# Substitutions in a minibinder against a Planctomycetota DUF433 protein

Target, a DUF433 domain-containing protein: MSAIAWPMIAIDAQGIAYVEGTRIKVIEIALDRIAHHWDVDEIRRQHPQLSLVQIHAALAYYYDNQSDCDRLIQARDQTAEALRRELENSQVQRKLR

Starting binder, 63 residues: SNNKKEALRTLIDAYDETDDPDAKEQAAKMAAALARRVLGGEVELPPDGNPDDIARIVKEALQ

The two are predicted to dock like this:
Amino acid sequence: MSAIAWPMIAIDAQGIAYVEGTRIKVIEIALDRIAHHWDVDEIRRQHPQLSLVQIHAALAYYYDNQSDCDRLIQARDQTAEALRRELENSQVQRKLR
Amino acid sequence: SNNKKEALRTLIDAYDETDDPDAKEQAAKMAAALARRVLGGEVELPPDGNPDDIARIVKEALQ
Repeated sequence: MSAIAWPMIAIDAQGIAYVEGTRIKVIEIALDRIAHHWDVDEIRRQHPQLSLVQIHAALAYYYDNQSDCDRLIQARDQTAEALRRELENSQVQRKLR
Repeated sequence: SNNKKEALRTLIDAYDETDDPDAKEQAAKMAAALARRVLGGEVELPPDGNPDDIARIVKEALQ
């Protein structure tokens, strides 16, 4: 059984999806659309090296692989949240003491 | 659940929004490949069909 071919999307050895020929991760494009609420034209302005079809391909890949991509996003957010809590606790401790 | 039909809709938007014939062909090819997996035998796509036919067939299947 062959895997579906995704032109414009490259998967590295760790299973991370990128826009082919760039260092831009699919999940970055997904977050631009879903979390920042940017339309495709605004995403292109923020990533001028990408064409509209590349941005659409990244979003389509995201929707087709949403469970895996959401897991990667959640792992990224958990790491950022842990660091943010550590920094906030250090700043609060210094201010109160 | 997965948003497989949303992925197809997104590729059709790519097809409709680009003026570059090569990009249209790539969007249609991606849509055809995904439609075969998502819709299975419910859609019949020509193996060497032009991008306009592929896009039309996928759009009709998504209605």

The site on the target is a helical surface bearing L52, V53, H56, A57, L59, A60, Y63, D64 and Q66, beside a loop carrying W6, P7 and M8. The binder meets it with its first two helices. Every effect described here comes from modelling the complex, so structures and outcomes alike are computed, not measured. Each step is compared with the parent, the best design up to that point.

## Step 1: N3S

Binder N3, early in helix 1, lies against target Y63 and hydrogen-bonds to Q66. Variant N3S is predicted to be affinity-enhancing. Serine hydrogen-bonds to the backbone of Y63 and rests against Q66, so its shorter reach may suit this close approach. N3S is carried forward.

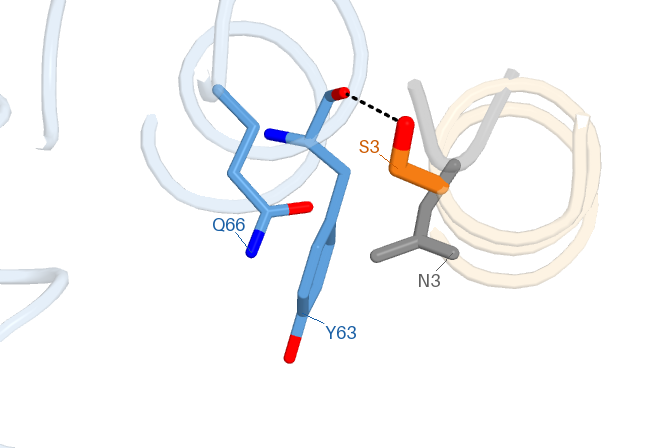
N3S beside target Y63 and Q66, with the old side chain gray, the new one orange and target residues blue. Throughout, dashed lines are the polar contacts of just the one model drawn; the text counts only contacts that most of the models share.

## Step 2: T10I

Binder T10, in helix 1, touches target H56, L59 and A60. With T10I, predicted affinity for the target increases. Isoleucine keeps those contacts and reaches Y63. It retains threonine's β-branch while trading the hydroxyl for hydrocarbon, which likely suits this largely nonpolar patch. T10I joins the parent.

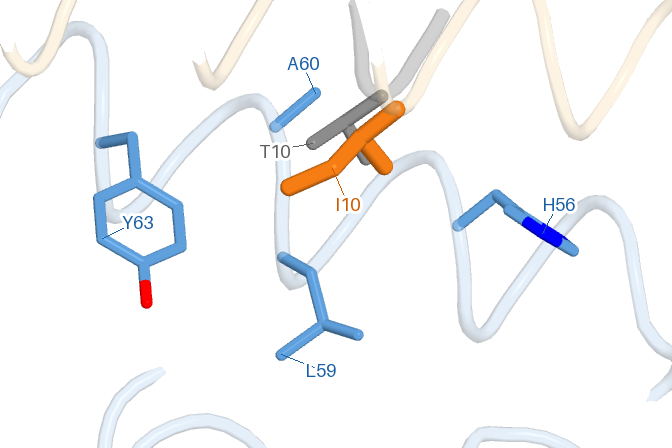
T10I with target H56, L59, A60 and Y63.

## Step 3: I10S

Binder I10 now sits against target H56, L59, A60 and Y63. The I10S variant is predicted to be far less able to bind. Serine touches A60 and has a backbone hydrogen bond with H56, but loses L59 and Y63. The polar contact apparently cannot replace the nonpolar packing, and I10 stays.

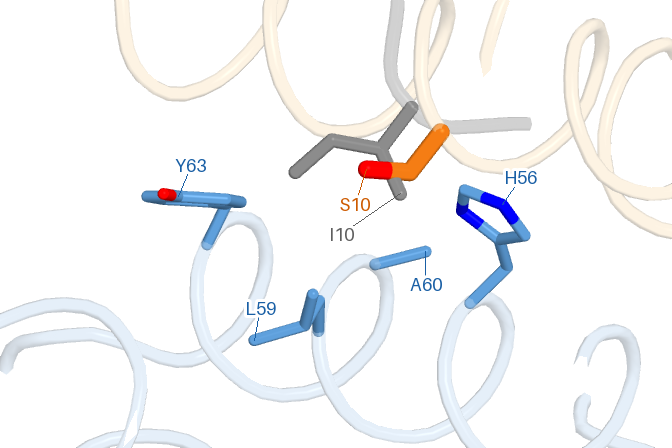
I10S among target H56, L59, A60 and Y63.

## Step 4: A7D

Binder A7, in helix 1, nestles against target A60, Y63 and D64. A7D is expected to weaken binding greatly. The model finds no reliable placement for this variant, so its contacts are unknown. A carboxylate here would plausibly be crowded and repelled by target D64. A7 is kept.

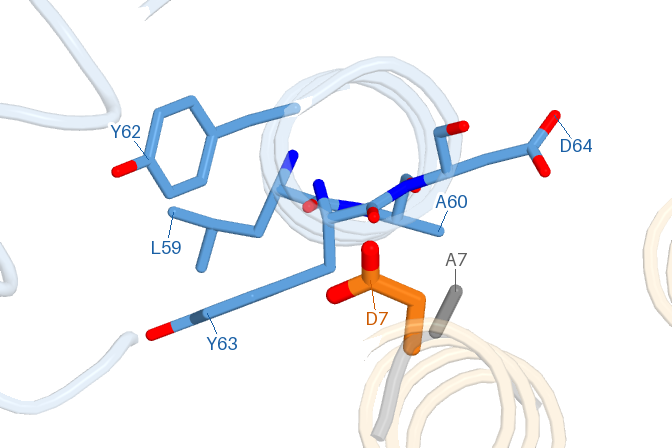
A7D laid onto the parent's pose, with target L59, A60, Y62, Y63 and D64.

## Step 5: I10N

Asparagine replaces binder I10, the residue contacting target H56, L59, A60 and Y63. In the model, the I10N form grips the target far less tightly. N10 touches only H56, the binder shifts, and its S3 and K4 lose their hydrogen bonds to the target backbone. New contacts elsewhere do not compensate. An amide seems a poor match for this patch, and the parent stands.

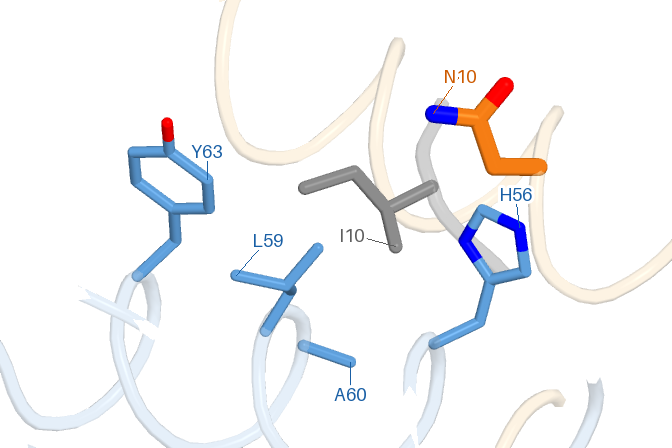
I10N near target H56, L59, A60 and Y63.

## Step 6: L34E

Binder L34, in helix 2, leans on target D64 in the parent. Where L34E is made, computed affinity falls. The glutamate brings its negative charge close to that of D64, making repulsion the likely cause. Leucine is retained.

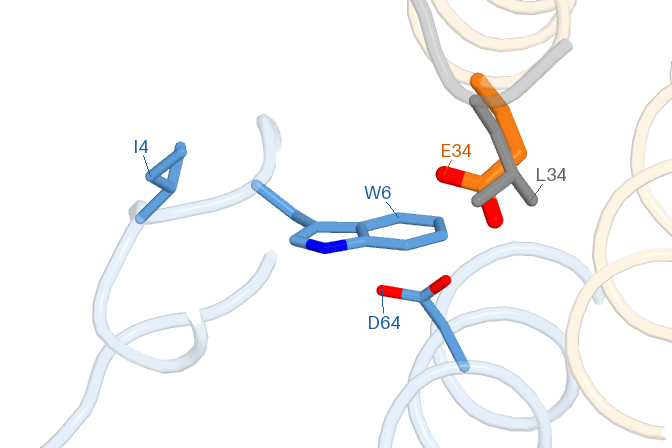
L34E with target I4, W6 and D64.

## Step 7: A7G

Glycine removes the methyl group that binder A7 holds against target A60, Y63 and D64. Variant A7G is classed by the prediction as affinity-lowering. G7 only grazes A60 and Y63, and binder S3 loses its packing against target Y63 and Q66. The methyl probably fills useful space, and glycine may also loosen the helix. A7 remains.

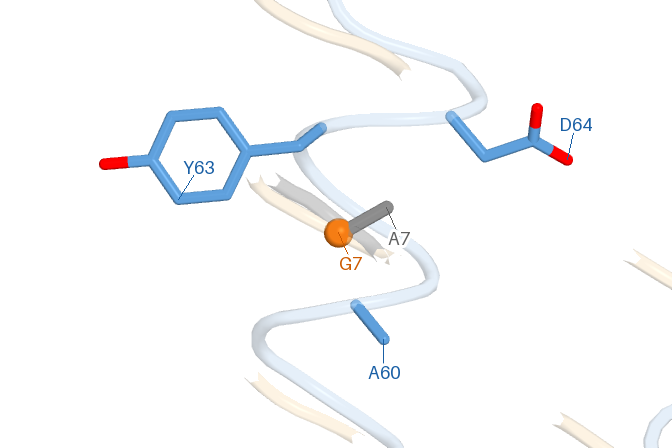
A7G facing target A60, Y63 and D64.

## Step 8: A7M

Methionine puts a long nonpolar chain where binder A7 meets target A60, Y63 and D64. With A7M, affinity is predicted to decrease sharply. No dependable binding arrangement emerges. Together with the aspartate and glycine results, this suggests room for a methyl group and little more. The parent is unchanged.

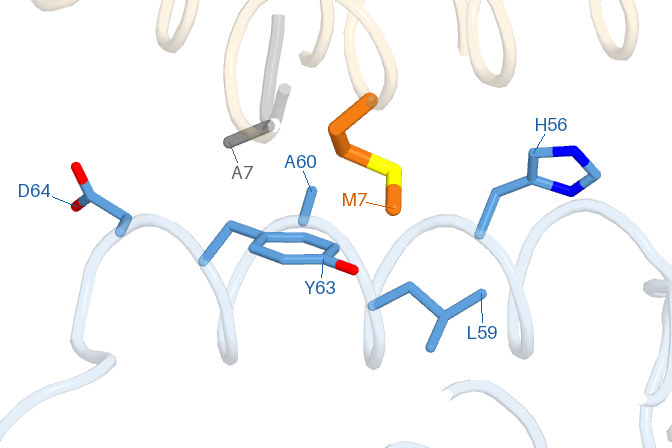
A7M with target H56, L59, A60, Y63 and D64.

## Step 9: M30W

Binder M30, in helix 2, bridges the target's loop residues W6 and P7 and its helical A57. The M30W variant is predicted to leave the binder less able to bind. Tryptophan touches the same residues, so the contacts do not explain the loss. A rigid ring may simply fit less well than a flexible chain. M30 stays.

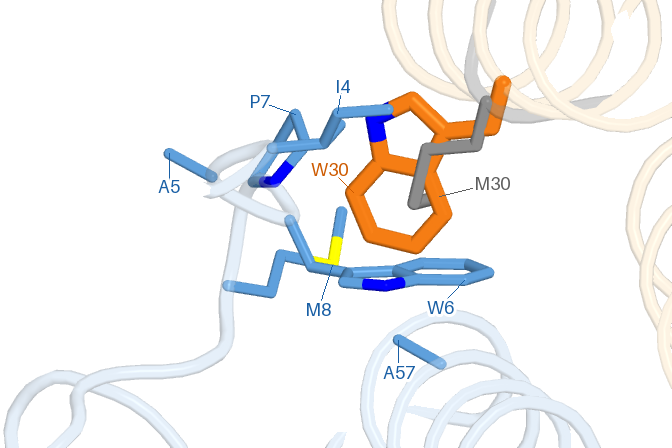
M30W with target I4, A5, W6, P7, M8 and A57.

## Step 10: M30I

Isoleucine takes the place of binder M30 against target W6, P7 and A57. M30I is expected to weaken binding. It keeps W6 and P7 but loses A57, suggesting that the shorter, branched chain cannot span loop and helix. The substitution is dropped.

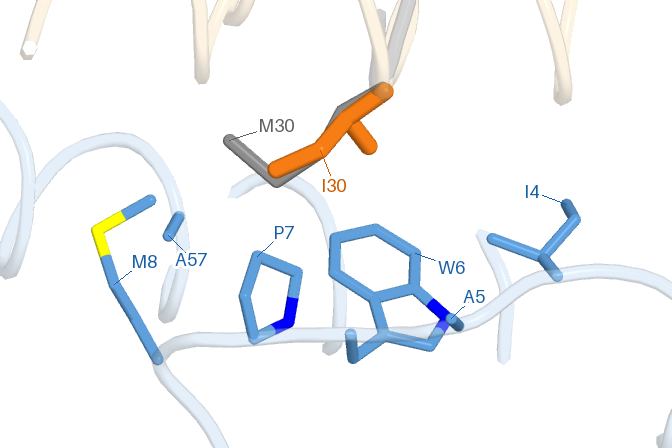
M30I beside target I4, A5, W6, P7, M8 and A57.

## Step 11: M30N

Asparagine is tried at binder M30, again opposite target W6, P7 and A57. The M30N form is modelled as gripping the target much less tightly. Of those partners only P7 remains. Asparagine is both short and polar, which may explain why it costs more than either hydrophobic replacement. Methionine is retained.

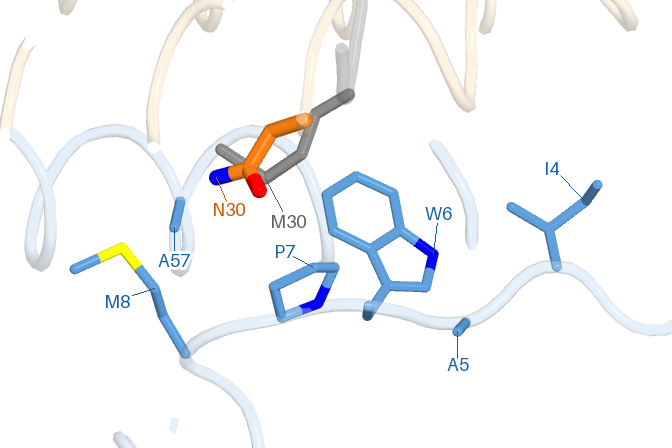
M30N near target I4, A5, W6, P7, M8 and A57.

## Step 12: I10K

Lysine brings length and positive charge to the place where binder I10 meets target H56, L59, A60 and Y63. Where I10K is made, predicted affinity drops steeply. As with asparagine, only the H56 contact survives, the binder moves, and its S3 and K4 lose their hydrogen bonds to the target backbone. The patch probably resists burying a charge. I10 is kept.

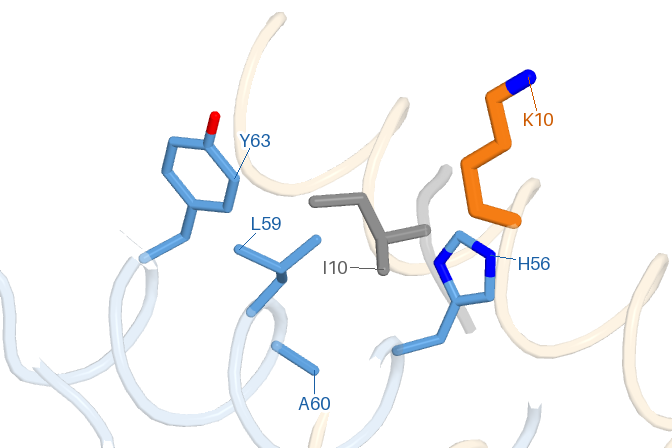
I10K with target H56, L59, A60 and Y63.

## Step 13: A14L

Binder A14, a helical turn beyond I10, touches only target H56. Variant A14L is computed to be affinity-enhancing. Leucine keeps H56 and extends to L52 and V53, probably covering nonpolar surface that alanine cannot reach. Nearby, binder Q26 replaces A23 against target V53, and binder E17 loses its hydrogen bond to H56. A14L is carried forward.

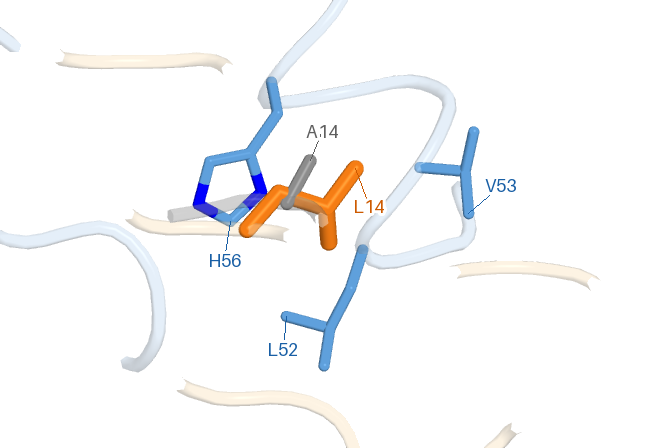
A14L with target L52, V53 and H56.

## Step 14: E6Q

Binder E6, in helix 1, lies along target Y63. With E6Q, predicted affinity stays about where it is. Glutamine makes the same contact with a similar shape, so the charge seems to matter little. The parent keeps E6.

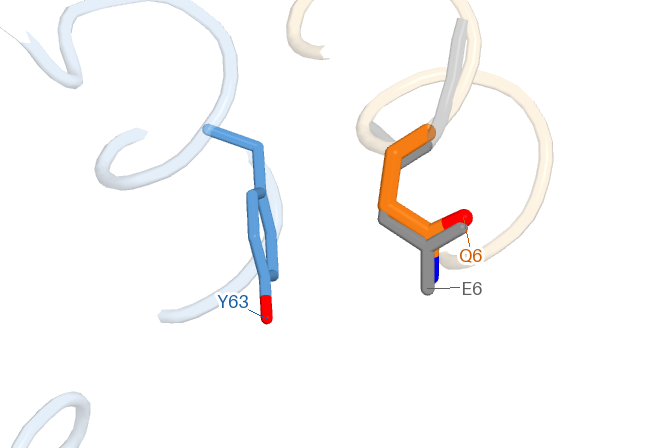
E6Q beside target Y63.

## Step 15: I10M

Methionine offers an unbranched nonpolar chain in place of binder I10, against target H56, L59, A60 and Y63. The I10M variant is predicted to be much less able to bind. It keeps L59, A60 and Y63 but loses H56. So large a penalty for a modest change in contacts suggests that isoleucine's compact shape matters along with its hydrophobicity. I10 stays.

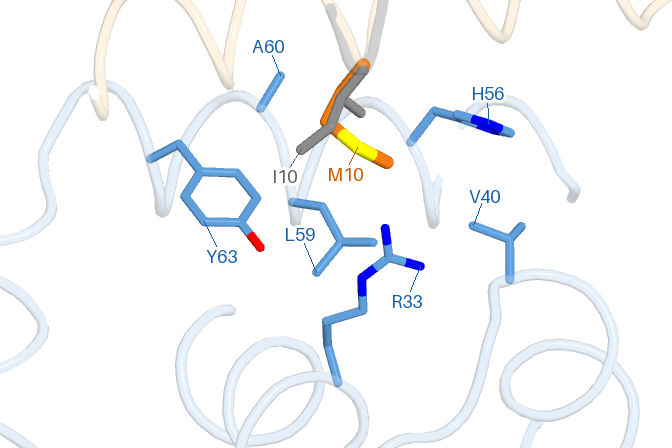
I10M with target R33, V40, H56, L59, A60 and Y63.

## Step 16: I10A

Alanine trims binder I10 to a methyl group opposite target H56, L59, A60 and Y63. I10A is expected to weaken binding severely. A10 touches only A60, and among other rearrangements binder L14 loses target L52 and binder M30 loses target A57. Alanine is probably too small to fill the space. The parent stands.

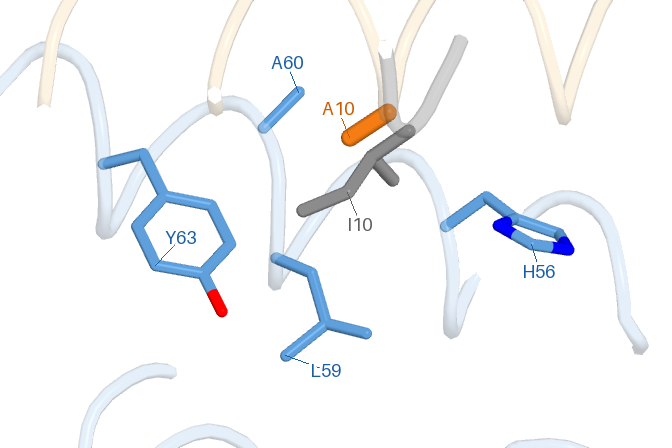
I10A facing target H56, L59, A60 and Y63.

## Step 17: D13E

Binder D13, in helix 1, has no consistent contact with the target. The D13E form is predicted to grip about as tightly as the parent. The longer glutamate just brushes target H56, apparently too lightly to matter. It is not adopted.

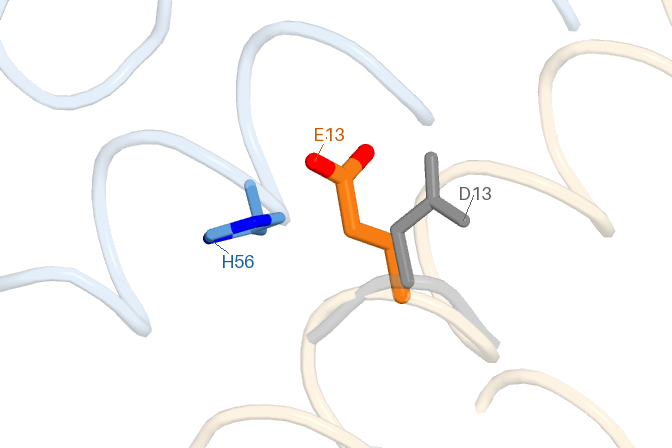
D13E near target H56.

## Step 18: E17G

Binder E17, late in helix 1, only skims target H56 in the current parent. Where E17G is made, modelled affinity is essentially preserved. Glycine makes no lasting contact, suggesting that the glutamate contributes little in this background. The parent retains E17.

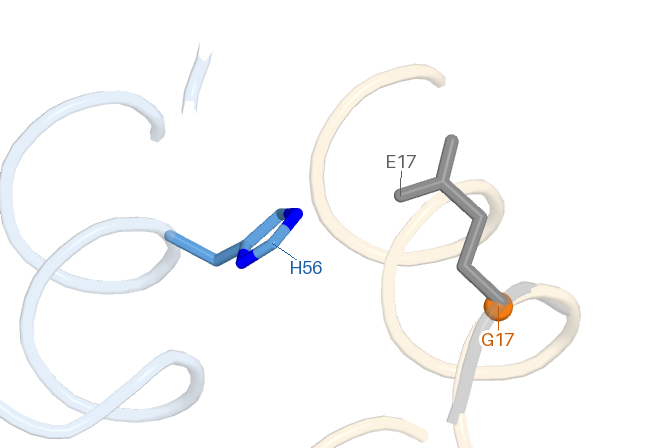
E17G near target H56.

## Step 19: L11Y

Binder L11, in helix 1, sits against target W6 and A60. Variant L11Y is predicted to be affinity-lowering. Tyrosine keeps both partners, but helix 2 adjusts: binder Q26 trades target V53 for P7, and binder M30 loses target A57. The larger ring may disturb that neighboring packing. L11 is kept.

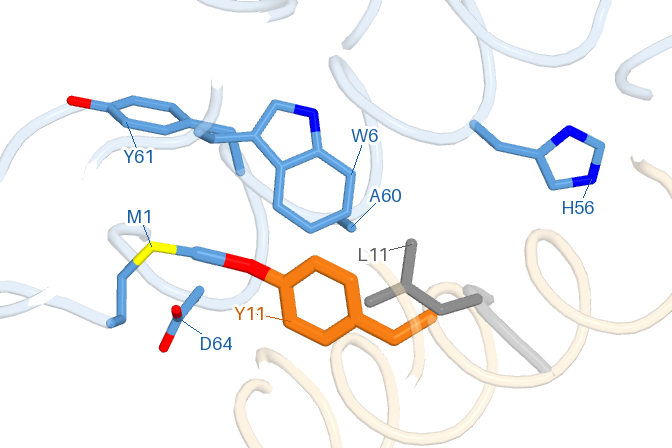
L11Y with target M1, W6, H56, A60, Y61 and D64.

## The final design

The best design overall combines N3S, T10I and A14L. It is predicted to bind far better than the start, with a confidently modelled interface.

Final binder: SNSKKEALRILIDLYDETDDPDAKEQAAKMAAALARRVLGGEVELPPDGNPDDIARIVKEALQ

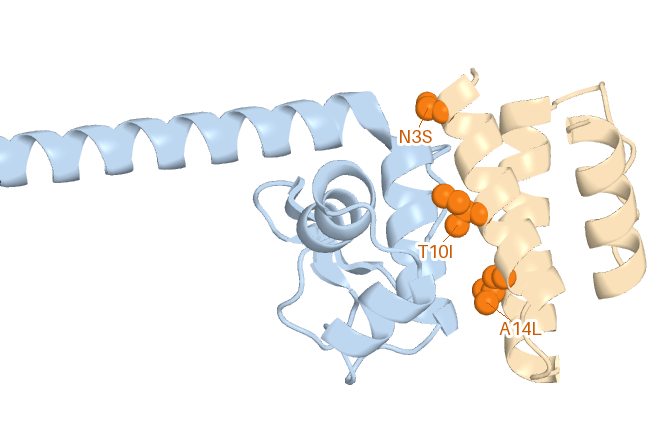
The final complex, with the target pale blue, the binder pale orange and side chains that differ from the start as orange spheres.

## What the predictions favor

The predictions favor a closely fitted nonpolar stripe on binder helix 1. Position 7 needs alanine against target A60, Y63 and D64: glycine is a loss, and aspartate or methionine a large one. Position 10 needs a compact, branched hydrophobe against target H56, L59, A60 and Y63, with isoleucine ahead of threonine and far ahead of serine, alanine, asparagine, lysine and methionine. Leucine suits position 14, reaching target L52 and V53, and is preferred to tyrosine at position 11.

On binder helix 2, the long, flexible M30 best links target W6 and P7 to A57. At the polar edge, serine is favored over asparagine at binder position 3. Binder K4 and R37 form salt bridges with target D64, though neither is varied here. The changes tried at binder positions 6, 13 and 17 make little predicted difference.

The features to avoid are acidic side chains near target D64, extra bulk at binder positions 7, 11 and 30, and polar replacements for binder I10 and M30.